# Mutating a nanobody against a thioredoxin domain-containing protein

The target was a thioredoxin domain-containing protein: MGTGSRAWIKPAIALAVIAGIGFTTYQSLNKHQSAPAVTFLGIKGEKITPDSLKGKVVMVNFWATSCTTCVAEMPEMVETYNKYKGQGLEFVAVAMKYDAPNYVVNFTETRQLPFKVALDVSGDAAKAYGDVSMTPTTFVIDKDGNIIKRYVGKPEFPALHALLEKALKG

The starting nanobody, numbered sequentially along its chain, was: EVQLVESGGGLVQPGRSLTLSCAASGFTVGSYLMGWYRQAPGKQRELVAAIFRGGSIEADSVKGRFTISRDNAKNSIYLQMNSLRPEDTALYYCAARDLLSRSGESYWGQGTQVTVSS

Folding the sequences together gives this model.
Amino acid sequence: MGTGSRAWIKPAIALAVIAGIGFTTYQSLNKHQSAPAVTFLGIKGEKITPDSLKGKVVMVNFWATSCTTCVAEMPEMVETYNKYKGQGLEFVAVAMKYDAPNYVVNFTETRQLPFKVALDVSGDAAKAYGDVSMTPTTFVIDKDGNIIKRYVGKPEFPALHALLEKALKG
Amino acid sequence: EVQLVESGGGLVQPGRSLTLSCAASGFTVGSYLMGWYRQAPGKQRELVAAIFRGGSIEADSVKGRFTISRDNAKNSIYLQMNSLRPEDTALYYCAARDLLSRSGESYWGQGTQVTVSS
Repeated sequence: MGTGSRAWIKPAIALAVIAGIGFTTYQSLNKHQSAPAVTFLGIKGEKITPDSLKGKVVMVNFWATSCTTCVAEMPEMVETYNKYKGQGLEFVAVAMKYDAPNYVVNFTETRQLPFKVALDVSGDAAKAYGDVSMTPTTFVIDKDGNIIKRYVGKPEFPALHALLEKALKG
Repeated sequence: EVQLVESGGGLVQPGRSLTLSCAASGFTVGSYLMGWYRQAPGKQRELVAAIFRGGSIEADSVKGRFTISRDNAKNSIYLQMNSLRPEDTALYYCAARDLLSRSGESYWGQGTQVTVSS
């Protein structure tokens, strides 16, 4: 009685192992990276906390007043913010550590920037967002707090708007 | 001549409190971005807290335990340190950043030692 009914067990175990490996690989490839939990110091003296941004689509834009591309894109960033702010878009413009605080304040006031503007006092925000060194760099964060896009340089605004509209509806 | 003079450091037991002071001369603290930094042995200097205009932030490692404040009449800033832990042991520096500077912190104090130990 040495013939067993176990001939199917080996292929079933192999299929389960293969499915387990495939599932684990799929999850790793599809895992979204959570945005770092950073509190920003606003130029008006406000704290911009992770909790204050929950449930919104958030753009975090690293910039400097000395960055010509940053300055050139700012009108379109203002237009983007104004278009979507009523639908739950939040925008935080984070000045790099090396920029002068009063230049950031003066730029914000003279250009009448309508969104939040903050200072990366220690450089810890840029570090937390993956050692941001090039400006402009813009992150789009969905309502669940996951980074869904990173732009280095000026984004293509029609594509950005399409992304924001999808994220705002999700 | 600009000077930043820290005081108030010392040896304290875990769970206790200290208040650090930084007296400034040669400039008005309200006109600068003021901060407290610390450096533990073998570690890089890190921001602990900063104050700019009417607002402040604290590093995540000290959030809820440390508070920065400013007294314009005394031209000073303070760091209230509550619920001290051994890992808070460090040399604490007062620093000032000129608001027109793109060169980082403009002035540093000499530091005051805080040691948290049984």

Every structure and binding outcome here came from prediction, and nothing was measured.

## CDR2 and the target's L41–G45 stretch

The first mutant carried F52W, in the binder's CDR2 loop, where phenylalanine had rested against target I43, P101, V105 and L119. It was far inferior to the start by the score. Tryptophan kept only the I43 contact, suggesting that its larger ring fitted poorly.

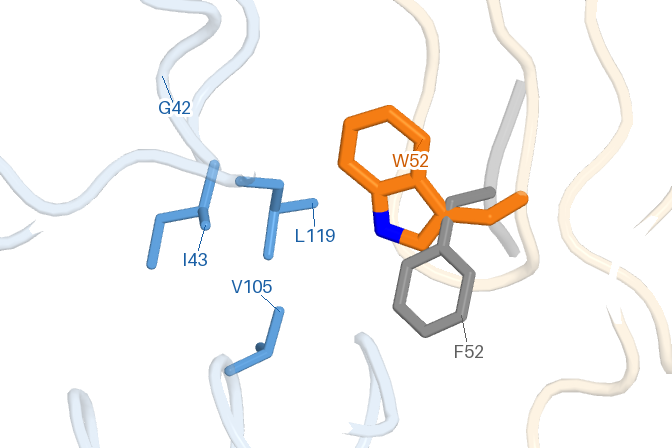
F52W near target I43, V105 and L119, with the old side chain gray, the new one orange and target residues blue. Dashes in these pictures mark polar contacts in a single prediction; the text follows the consensus of the predictions, so the two can differ.

G55F put a ring on a glycine that had grazed target L41 and G45. The calculation strongly disfavored it. No reliable binding pose emerged, perhaps because the loop needed glycine's small size or flexibility.

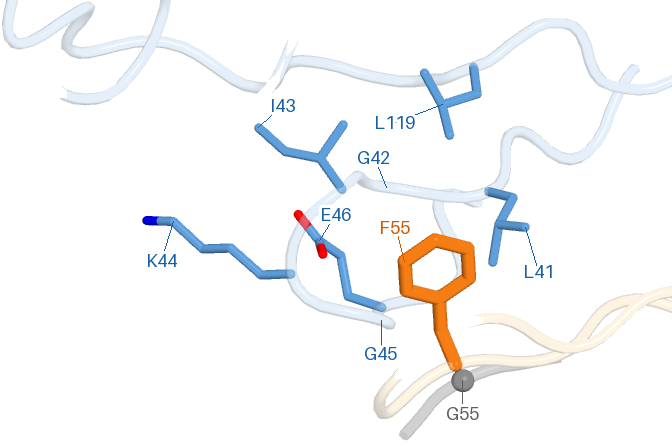
G55F overlaid on the earlier pose, beside target L41 through E46.

G54D replaced the neighboring glycine, which had only brushed target G45. This mutation was predicted to strengthen binding, and the mutant became the template for further changes. The binder shifted, and D54 formed a backbone-to-backbone hydrogen bond with target G45. Binder F52 left target P101 and L119 and, along with binder R53, settled against G45. Since the new bond used no side chain, aspartate may have acted through the loop's shape.

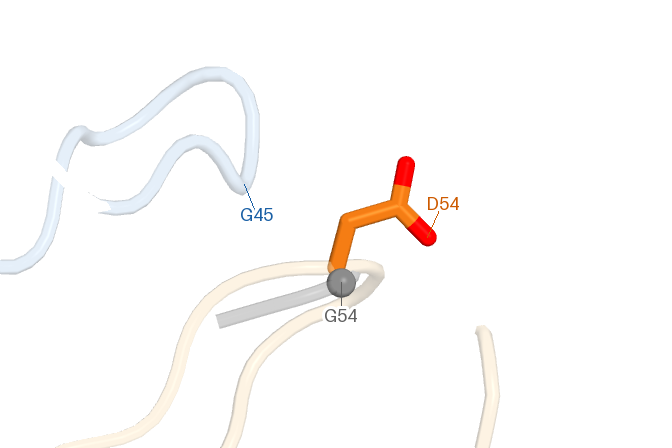
G54D and target G45, with the old binder overlaid on the new pose.

F52T removed the ring that now lay against target I43 and G45. It was expected to hurt badly, and the binder could not be placed with confidence. With both a larger and a smaller residue faring poorly, phenylalanine's shape seemed to matter.

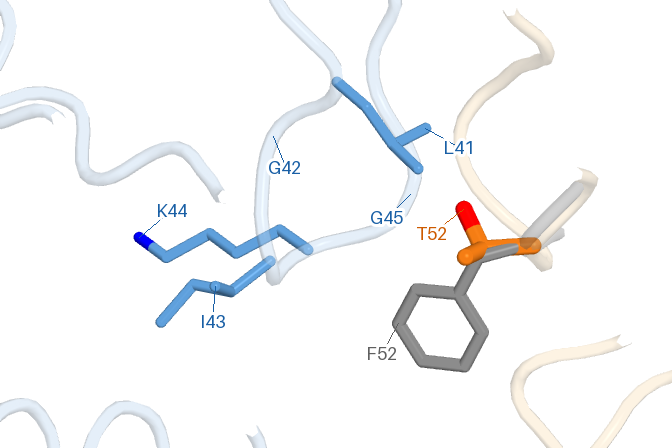
F52T overlaid on the earlier pose, beside target L41 through G45.

I57A trimmed an isoleucine that touched target V121 in the template. The mutant was far inferior by the score. It had no dependable pose, plausibly because a lone methyl group covered too little hydrophobic surface.

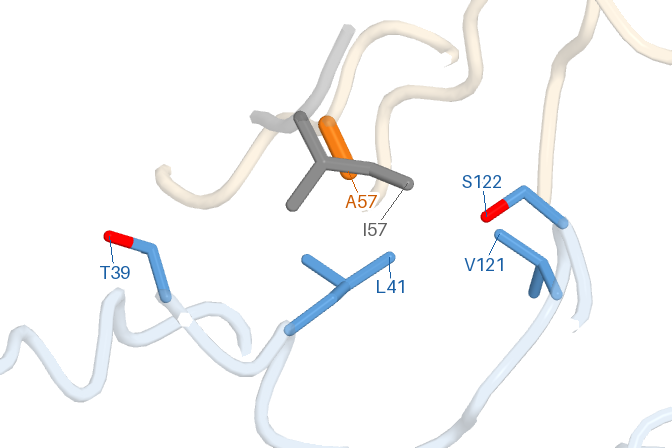
I57A near target L41, V121 and S122.

I57V took just one carbon from the same side chain beside target V121. Predicted binding was essentially unchanged, and the template kept isoleucine. Valine leaned on target L41 instead, apparently retaining enough of the bulk that alanine lacked.

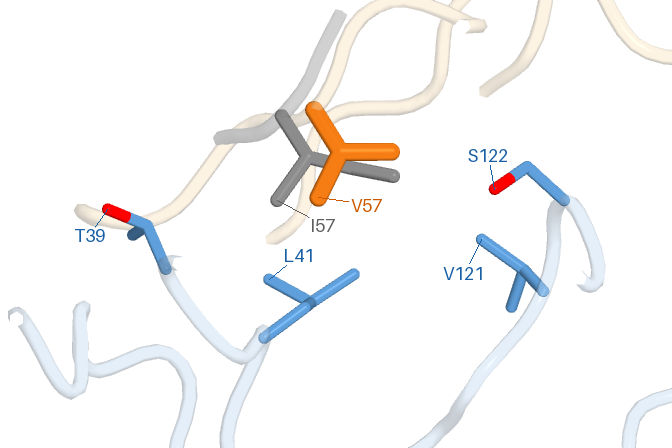
I57V near target L41, V121 and S122.

## CDR3 and the helix around target P101

R97E reversed the charge of a CDR3 residue that rested on target P101. The calculation showed no real preference, so arginine stayed. Glutamate also touched P101, suggesting that this contact relied on the side chain's carbon stem and needed no positive charge.

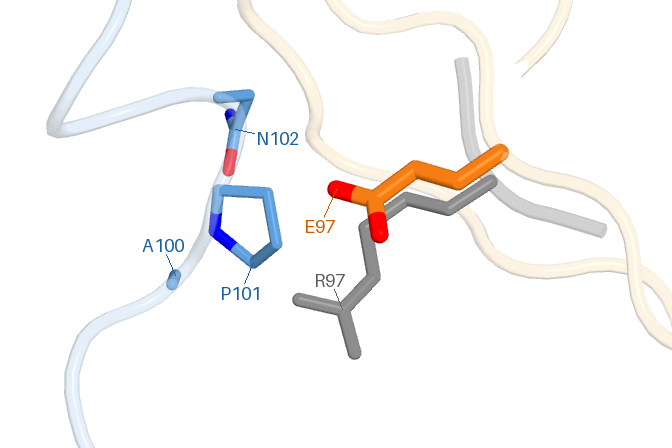
R97E beside target A100, P101 and N102.

G104Q gave a side chain to a glycine in faint contact with target N102. The mutant was level with the template by the score and was set aside. Glutamine reached target A100 and Y103, while binder R97 and D98 gained hydrogen bonds to target N102 and binder R102 lost its own. These changes may have offset one another.

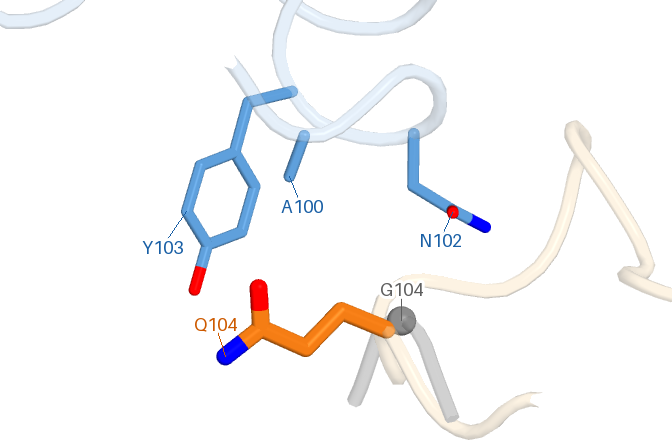
G104Q beside target A100, N102 and Y103.

L99F enlarged a leucine nestled against target P101 and V105. It was predicted to weaken binding greatly. The pose moved, leaving phenylalanine on target N102 and pulling binder F52 and R53 off target G45. The flat ring probably could not occupy leucine's place.

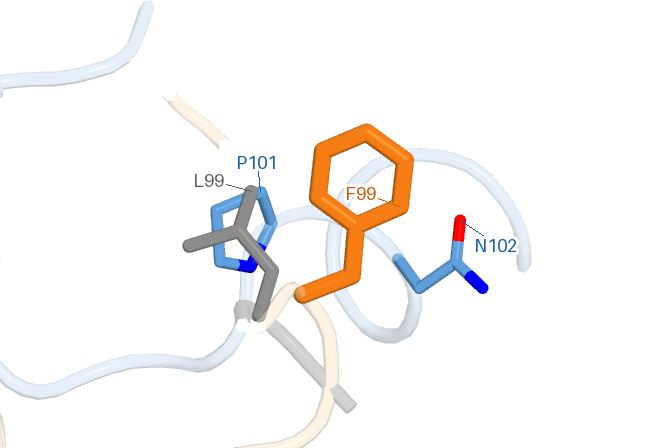
L99F near target P101 and N102, with the old binder overlaid on the new pose.

L99Y put tyrosine at that same contact with target P101 and V105. It was heavily disfavored by the calculation. Tyrosine lay against target N102 and made a backbone hydrogen bond to it, but the binder shifted and lost CDR2 contacts with target I43 and G45. A ring here seemed to disturb both loops.

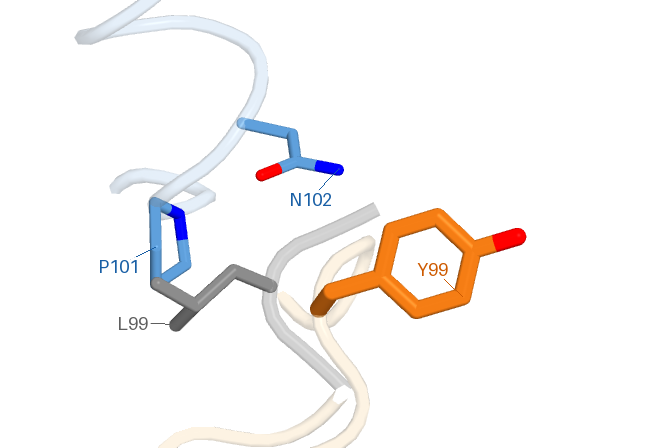
L99Y near target P101 and N102, with the old binder overlaid on the new pose.

R97K exchanged the arginine on target P101 for another positive residue. This was expected to hurt severely. Lysine kept that contact and hydrogen-bonded to the backbone of the target's own K97, but the pose changed and binder D54 lost its bond to target G45. Since glutamate had been tolerated, the likely cause was lysine encouraging a different pose, more than the loss of arginine.

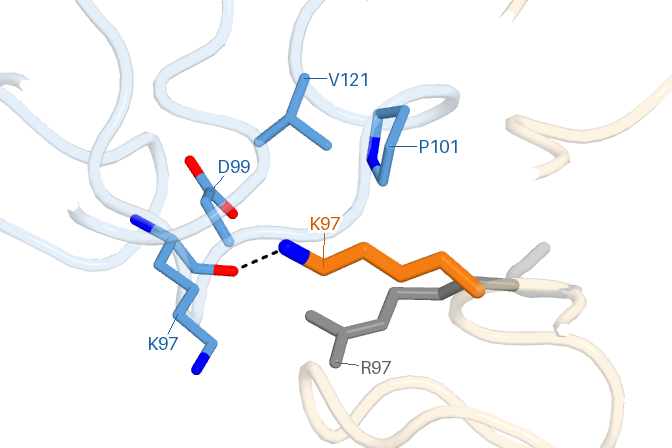
Binder mutation R97K near target K97, D99 and P101, with the old binder overlaid on the new pose.

R102P replaced an arginine whose hydrogen bond with target N102 involved the backbone. The mutation was expected neither to help nor to hurt, and was not kept. The bond survived with proline, so the arginine side chain probably contributed little in this pose.

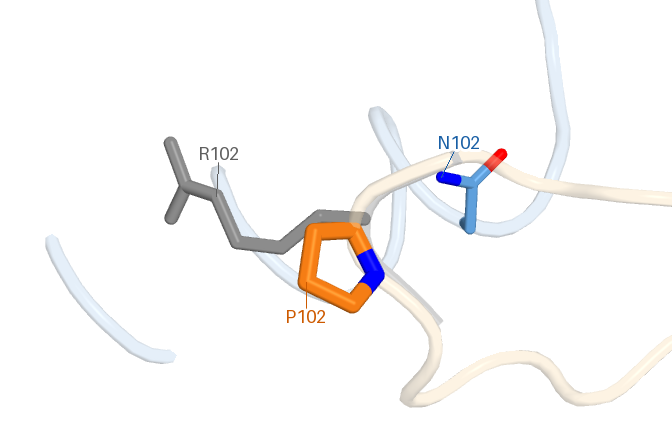
Binder mutation R102P beside target N102.

## The base of CDR2 and target V121

A50M lengthened an alanine that lightly touched target L41 and V121. By the score, the result was far inferior to the template. No convincing pose was found, and methionine may simply have been too long for the available space.

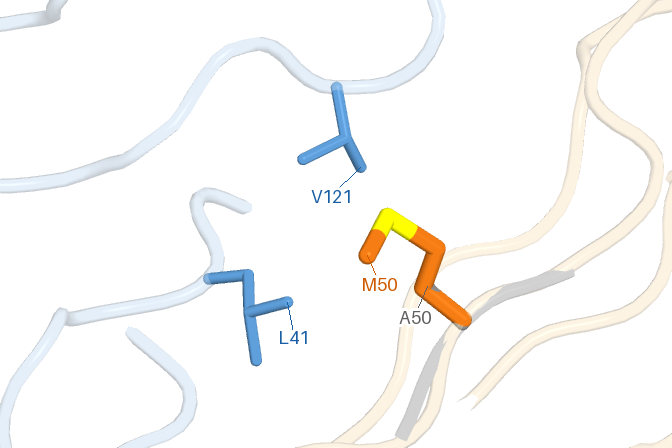
A50M overlaid on the earlier pose, beside target L41 and V121.

## CDR3 beside target V105

L100Y changed a leucine that skimmed target V105 and E109. The calculation favored this mutant, which became the template. Tyrosine sat more fully against V105; elsewhere, binder F52 gained contact with target K44, and binder L33 left target P101. The broad ring likely covered helix surface that leucine had hardly reached.

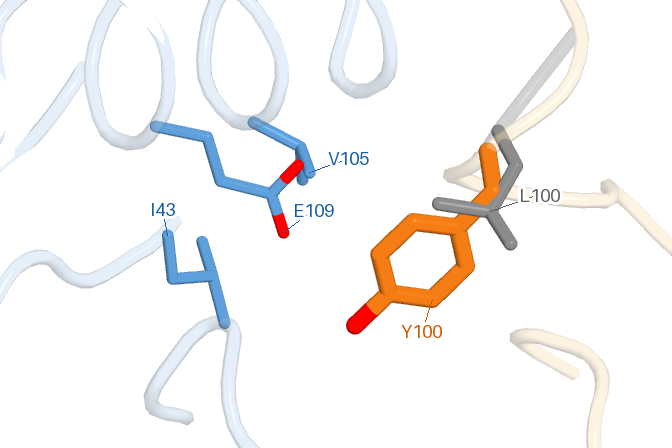
L100Y near target I43, V105 and E109.

L99I moved the branch point of the side chain lying on target P101 and V105. Predicted binding stayed about the same, and leucine was retained. Isoleucine preserved both contacts, consistent with a site suited to aliphatic residues of this size. Binder Y100 gained a hydrogen bond to the backbone of target I43 and contact with target E109, while binder S101 lost its bond to target N102.

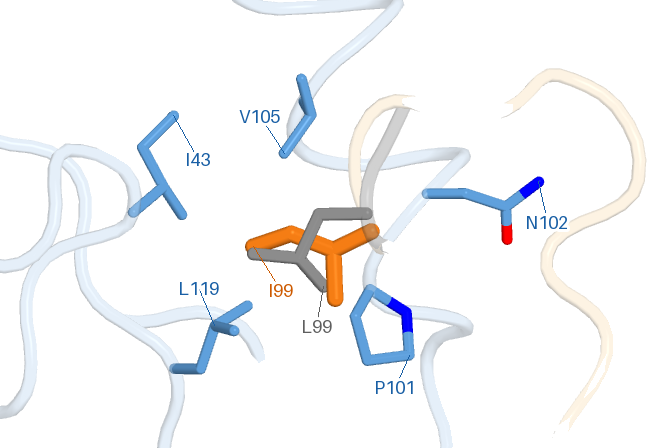
L99I near target P101, N102 and V105.

## What the predictions favored

The best design carried G54D/L100Y and was far superior to the start by the score, with a confidently modelled interface.

Its sequence was: EVQLVESGGGLVQPGRSLTLSCAASGFTVGSYLMGWYRQAPGKQRELVAAIFRDGSIEADSVKGRFTISRDNAKNSIYLQMNSLRPEDTALYYCAARDLYSRSGESYWGQGTQVTVSS

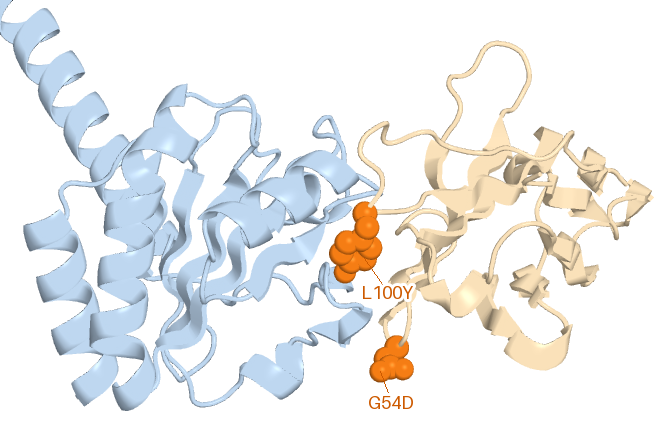
The final complex, with the target pale blue, the binder pale orange and the G54D/L100Y side chains as orange spheres.

The predictions favored a binder that held two patches at once. At target I43–G45, they preferred phenylalanine at binder position 52, aspartate at 54 and glycine at 55, the last two bonding to G45 through the backbone. On the helix bearing target P101 and V105, they preferred leucine or isoleucine at binder position 99 and tyrosine at 100. Binder S101 and R102 added backbone hydrogen bonds with target N102.

Further support came from binder L47 and I57 against target V121. Position 57 appeared to need a branched hydrophobic side chain, and position 50 a small one. Binder positions 102 and 104 each tolerated the one substitution tried, and 97 accepted glutamate.

The calculation argued against added bulk at binder positions 50 and 55, tryptophan or threonine at 52, alanine at 57, lysine at 97 and aromatic rings at 99. Those CDR3 mutations all cost CDR2 its contacts with target G45, so the predictions favored improving coverage of the helix while leaving that second patch engaged.